Our target is the TIR-like domain-containing Thoeris protein ThsB from Kocuria.

Target sequence: MAPKTVFLAFAEQDELFRDLFTAQWARAGDQARFLDSPGDGTCPGEWKKDVRERIRACDGVIALVGGYTPDSAEALWQIRCAVDAGKPLLGLWVETGHRAKPMEMGPARCESWTWENIGDFINRL

Starting minibinder: SPDEDFIRALRDLGRIAAAHKERIQRDGEAARAAGDPRYERTAREAMRKLVEVVAEEFEQIVKRYREALAQ

The predicted pose of the binder on its target:
């Protein structure tokens, strides 16, 4: 069975956590692959379309949620794309002091950043 | 192996930390050039946060290693 593909949604200011996630979960390549938004060279309008297309092609979405998330148009667009496409969506808290779930996530849950929670999500895809 | 995974995780963490420290320094220099009087305090606060996040990640790397050895 092909590995699952999971999109990482995050605010630009949380790029450190994106880097940590990918380094930590590089070994999970047998179970899942991780994608994220296009790089800096992409025009804004094309960026939104590309993000939507990438998310539609994924099996699920993990959002890195912290204090910057509610004020990040990019993060909220990524989350909205996941919800609009009906993708399984998990939030991971990246900060202990800023744990407010964005309203855009709807019924999706935010959970602690643990390999158990991430693994459980991937196994349900 | 658990030993190799641990060493690799530490190496990756160090590389990531160094890259983000460099960005904090560049952002501080740009803010100074733009006349922001808070540039030094802002850079110090960003660095303090980087250290806190790195310390938390280090603790998780150690925990994962200890769990692998207990199996």
């Amino acid at each position: 069975m092909a590995p699952k593909t999971v999109f990482l949604a995050f605010a630009e200011q949380d790029e450190l956590f994106r880097d940590l996630f990918t380094a930590q979960w590089a070994r999970a390549g047998d179970q899942a692959r991780f994608l994220d938004s296009p790089g800096d060279g992409t025009c804004p309008g094309e960026w939104k379309k590309d993000v939507r297309e990438r998310i539609r092609a994924c099996d699920g979405v993990i959002a890195l949620v912290g204090g910057y998330t509610p004020d990040s148009a990019e993060a909220l667009w990524q989350i909205r794309c996941a919800v609009d496409a009906g993708k399984p969506l998990l939030g991971l808290w990246v900060e202990t002091g800023h744990r407010a779930k964005p309203m855009e996530m709807g019924p999706a849950r935010c959970e602690s950043w643990t390999w158990e929670n991430i693994g459980d999500f991937i196994n349900r895809l | 192996s658990p030993d190799e995974d641990f060493i690799r995780a530490l190496r990756d963490l160090g590389r990531i930390a160094a890259a983000h420290k460099e960005r904090i320094q560049r952002d501080g220099e740009a803010a100074r050039a733009a006349g922001d009087p808070r540039y030094e305090r802002t850079a110090r606060e960003a660095m303090r946060k980087l250290v806190e996040v790195v310390a938390e990640e280090f603790e998780q790397i150690v925990k994962r290693y200890r769990e692998a050895l207990a199996q």

Nothing here is measured: every structure and every effect on binding is a computational prediction.

We begin with two replacements in the binder, A18->E and K49->R, which together are predicted to stabilize the complex greatly. Position 18, on helix 1, has no lasting contact with the target before or after. On helix 2, K49 forms a salt bridge with target E95. Arginine keeps that bridge, and it also pairs with target D14, hydrogen-bonds to the backbone of Q13 and rests against Y68. Elsewhere, binder E57 gains a hydrogen bond to target Q24. Arginine's broad guanidinium group plausibly suits these acidic loops, though the two replacements are not tested apart. This variant becomes the parent sequence.

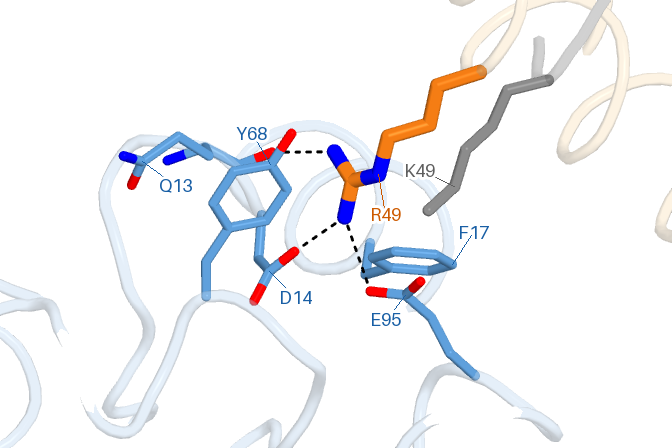
K49->R, with the old side chain in gray, the new one in orange, and target Q13, D14, F17, Y68 and E95 in blue. Dashes in these pictures mark polar contacts in a single prediction; only those that persist from model to model count as bonds in the text.

The next step, I16->N with R64->Y, ranks far lower. In the parent sequence, binder I16 lies against target D19 and L20, while binder R64 sits near the like charge of target R27. The variant has no reliable placement on the target. Putting a polar amide against a leucine is a likely cost, but the tyrosine may contribute too.

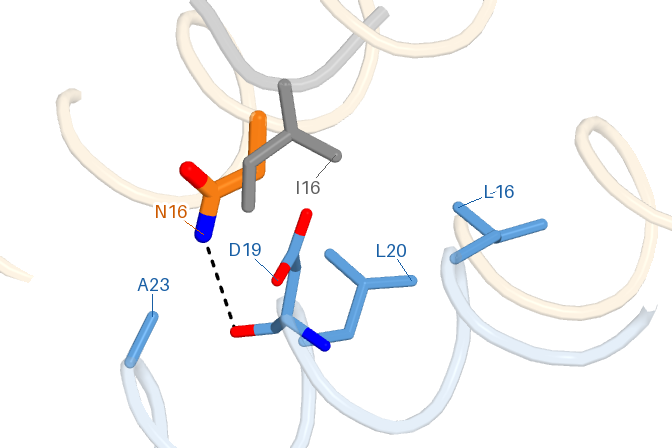
I16->N, shown with target L16, D19, L20 and A23.

Now take H20->Y and R23->H: predicted affinity is much lower. Binder H20 ordinarily touches target E15 and L16 and hydrogen-bonds to D19, while binder R23 forms salt bridges with target E12 and E15. The variant sits differently, with its tyrosine at target F17, L20, Q24 and W113 and its new histidine at V94 and W113. These new contacts apparently do not make up for leaving the acidic patch.

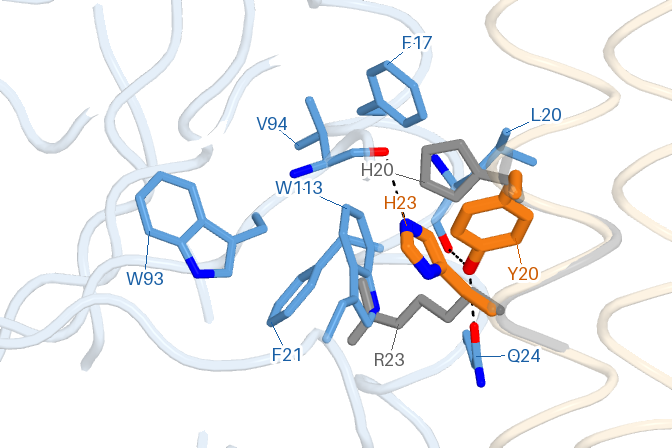
H20->Y and R23->H, with the old binder laid onto the new pose, among target residues including F17, L20, Q24, V94 and W113.

D12->E, on its own, is predicted to be deleterious. Binder D12 only grazes target A23 and R27, and glutamate keeps no steady contact at all. The hydrogen bond from binder E57 to target Q24 also disappears. The charge is unchanged, so length may matter, although such light contacts explain little.

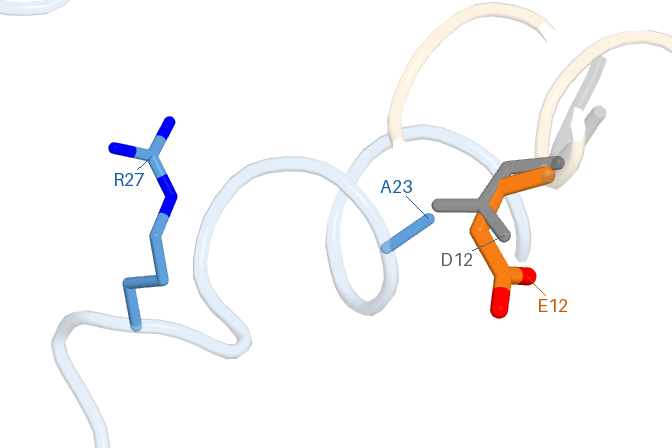
D12->E beside target A23 and R27.

Back on helix 2, R49->F is predicted to destabilize the complex severely. Phenylalanine could in principle lie against target Y68, but it cannot supply arginine's salt bridges to target D14 and E95 or its hydrogen bond to Q13. No dependable binding arrangement emerges, which suggests that this site needs charge and hydrogen bonding more than a flat, bulky group.

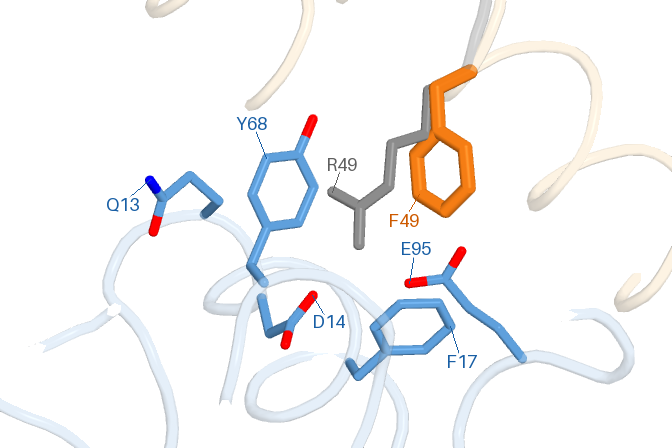
R49->F, with the variant laid onto the earlier design's pose, near target Q13, D14, F17, Y68 and E95.

With H20->V and R64->G, the design ranks far below the parent sequence. The binder takes a different position, where valine meets target L20 in place of histidine's contacts with E15, L16 and D19, and glycine has no steady partner. Valine cannot make histidine's hydrogen bond, and glycine tends to loosen helices, so either could be responsible.

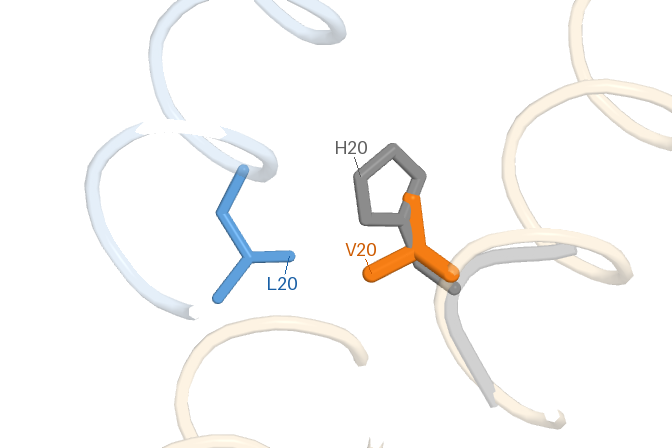
H20->V and target L20, with the old binder laid onto the new pose.

The pair R49->S and V53->D is predicted to be strongly deleterious. Serine is uncharged and too short to reproduce arginine's network with the target loops. Binder V53 normally nestles against target L16 and F17, a hydrophobic surface where a carboxylate should be costly to bury. Both explanations are inferred from the old contacts, because the variant cannot be placed with confidence.

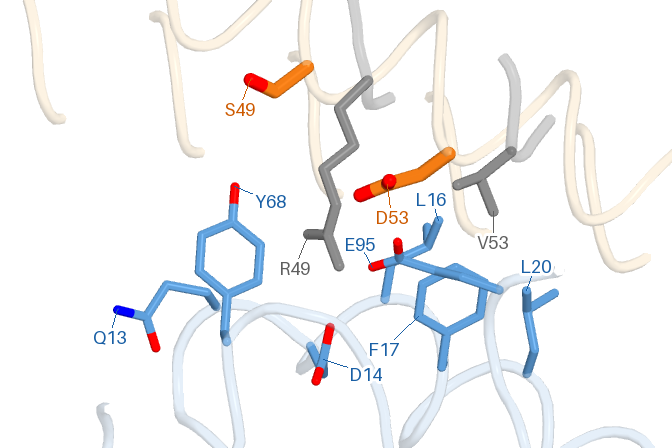
R49->S and V53->D, with target Q13, D14, L16, F17, L20, Y68 and E95.

Next come A9->Y and V53->P, and predicted affinity is far lower. Binder A9 merely brushes target R27, whereas tyrosine lies across A23, Q24 and R27. Proline gives up valine's packing on target L16 and F17 and hardly reaches Q24. As the binder shifts, its R23 and R38 gain hydrogen bonds to the backbone of target E12 and G67, respectively, but its R49 loses the bonds to target Q13, D14 and E95. Proline probably distorts helix 2, and we cannot judge the tyrosine separately.

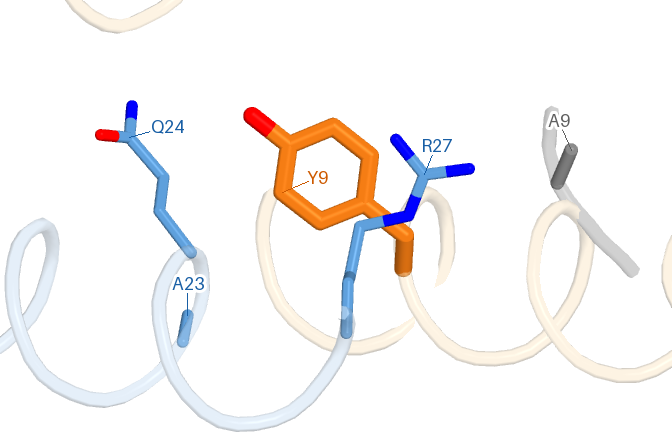
A9->Y near target A23, Q24 and R27, with the old binder laid onto the new pose.

The single replacement R64->D ranks higher. Arginine puts a positive charge near target R27, while aspartate makes no persistent contact. The likely benefit is relief of repulsion, so a replacement can help without forming a bond of its own. We carry D64 forward in the parent sequence, alongside E18 and R49.

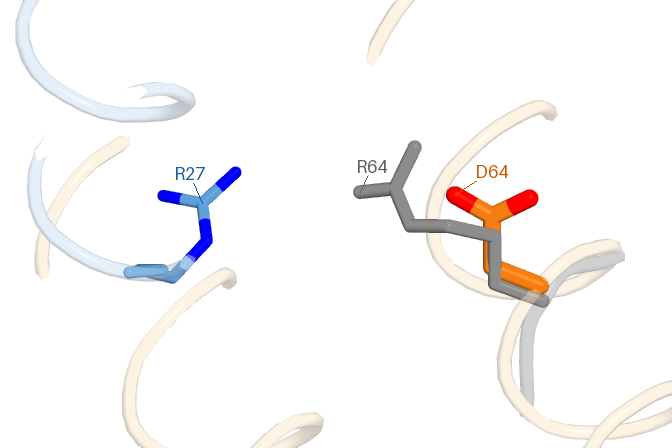
R64->D, shown with target R27.

The same charge reversal on helix 1, R8->D, is predicted to be about neutral. In the current parent sequence, binder R8 packs against target R27, and aspartate only just reaches that residue. A more suitable charge may be offsetting lost packing. The parent sequence keeps R8.

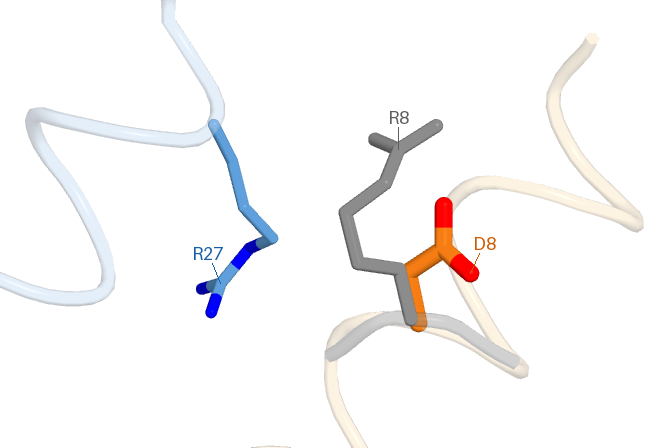
R8->D, shown with target R27.

Combining R49->D with E57->Q is predicted to destabilize the complex greatly. Aspartate would bring negative charge to target D14 and E95, the very residues that arginine pairs with. Binder E57 leans on target L20 and hydrogen-bonds to Q24, both of which glutamine could in principle still do. That makes position 49 the likelier cause, but there is no trustworthy structure and no separate test of the glutamine.

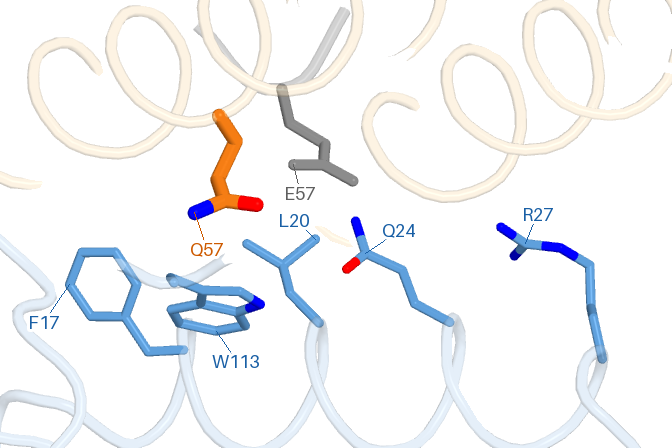
E57->Q among target F17, L20, Q24, R27 and W113.

The neighbouring replacements R15->E and I16->E rank much lower. Binder position 15 has no regular partner on the target in either form. At position 16, isoleucine's packing against target D19 and L20 gives way to glancing contact with A23 and R27, and the binder docks differently. As with the earlier asparagine, a polar group seems a poor fit here, and this one may also be repelled by target D19.

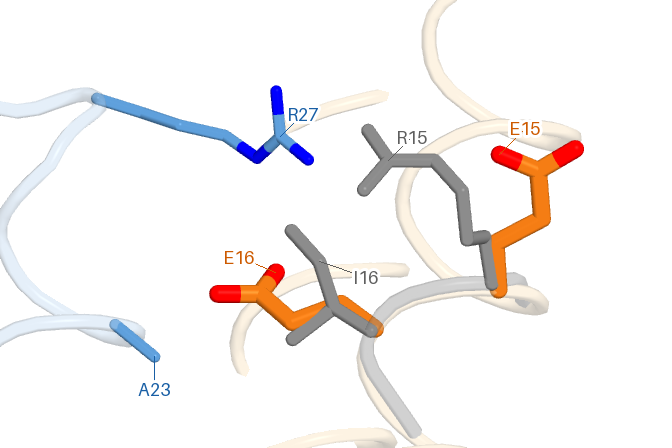
R15->E and I16->E, with target A23 and R27 and the old binder laid onto the new pose.

For A9->W with H20->V, predicted affinity is again far lower. Binder A9 rests on target R27 in this parent sequence, and tryptophan does too. But the binding arrangement changes, and valine ends up on target L20, away from histidine's partners E15, L16 and D19. Every variant so far that replaces binder H20 has moved the binder, which suggests that histidine helps set its position, although each carries another replacement as well.

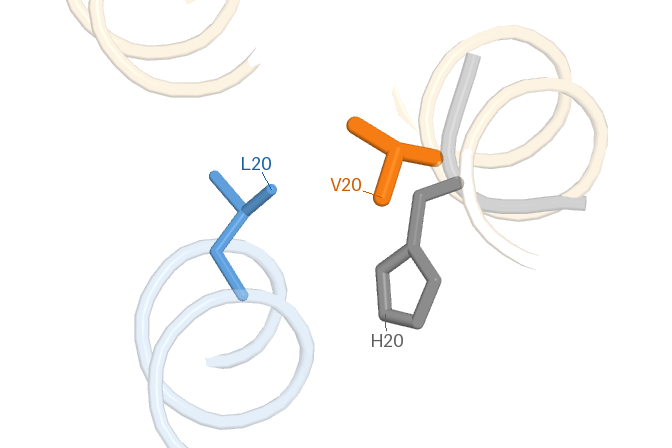
H20->V beside target L20, with the old binder laid onto the new pose.

L13->Y together with R23->E is predicted to be highly deleterious. Binder L13 only skims target L20, and a larger ring may not fit there. Glutamate at position 23 would face target E12 and E15 with their own charge, where arginine forms salt bridges. No convincing complex is obtained, so both ideas remain inferences.

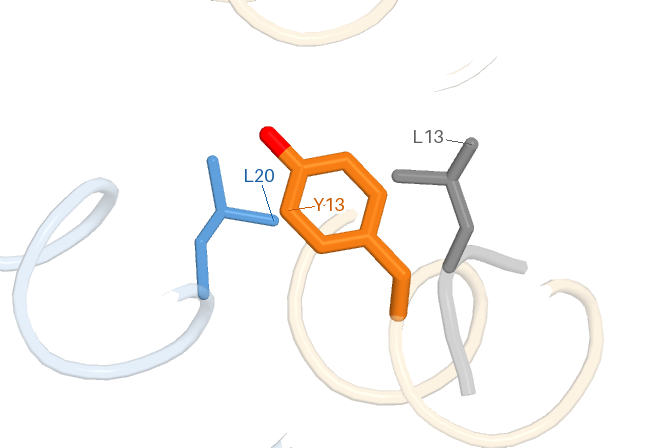
L13->Y near target L20, with the variant laid onto the earlier design's pose.

When R23->E comes with D12->Q instead, the design also ranks far lower. This time we can see binder E23 sitting close to the negative charge of target E15. Meanwhile binder D12, which in this parent sequence contacts target A23 and forms a salt bridge with R27, becomes a neutral amide that scarcely meets either. Helix 1 loses charge pairing at both positions, and both losses may matter.

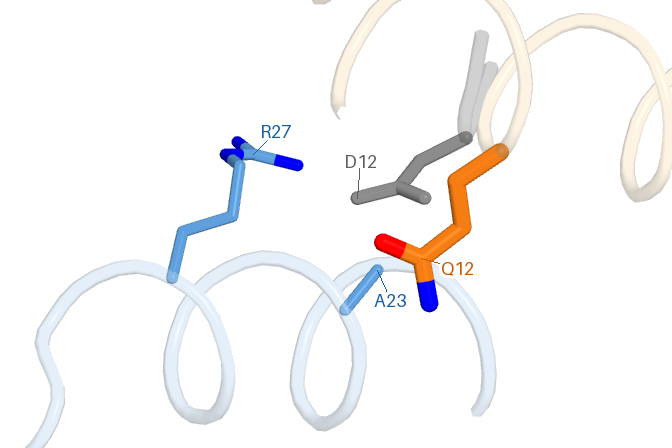
D12->Q beside target A23 and R27.

Now consider R23->K and E52->R, a step that is predicted to be beneficial. Lysine keeps the positive charge and the salt bridge to target E15, though not the one to E12. Binder E52 has no stable contact, whereas arginine there pairs with target E95, joining binder R49. That added pairing is a plausible source of the gain, but neither replacement is tested alone. Both are carried forward.

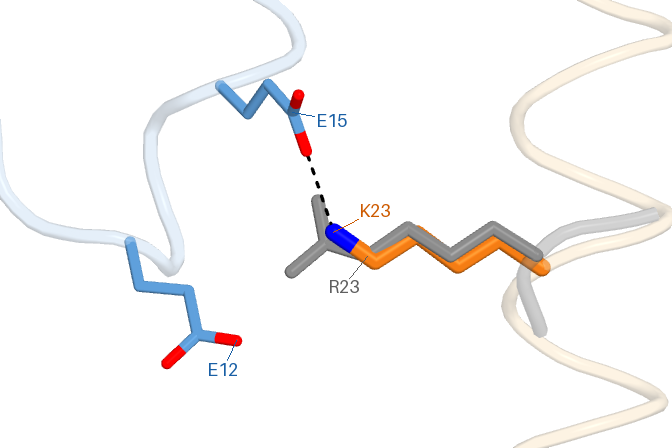
R23->K, shown with target E12 and E15.

This gives the best design of the series, which ranks far higher than the start and carries A18->E, R23->K, K49->R, E52->R and R64->D.

Final sequence: SPDEDFIRALRDLGRIAEAHKEKIQRDGEAARAAGDPRYERTAREAMRRLVRVVAEEFEQIVKDYREALAQ

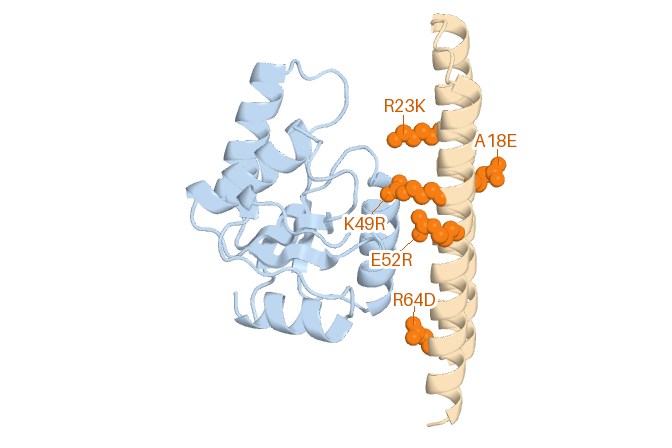
The whole final complex, with the target in pale blue, the binder in pale orange, and the side chains that differ from the start as orange spheres.

So what does this target want from a binder? The predictions favor positive charge facing its acidic residues. That means arginine at binder position 49 for target Q13, D14, Y68 and E95, probably another arginine at 52 for target E95, and lysine or arginine at 23 for target E15. In the middle, they favor hydrophobic side chains at binder I16, L50 and V53 over target L16, F17 and L20, with binder H20 hydrogen-bonding to target D19. Around target R27 they lean toward acidic side chains: binder D12 and E57 pair with it in the final complex, E57 also bonds to target Q24, and aspartate is preferred to arginine at binder position 64, though not at 8.

The predictions argue against removing or reversing the binder's positive charge at 49 or 23, putting polar groups at 16 or 53, placing proline within helix 2, lengthening D12, or exchanging H20 for valine or tyrosine. Many of these warnings rest on paired replacements, so the firmest lessons come from single ones: keep arginine at 49, keep aspartate at 12, and prefer aspartate to arginine at 64.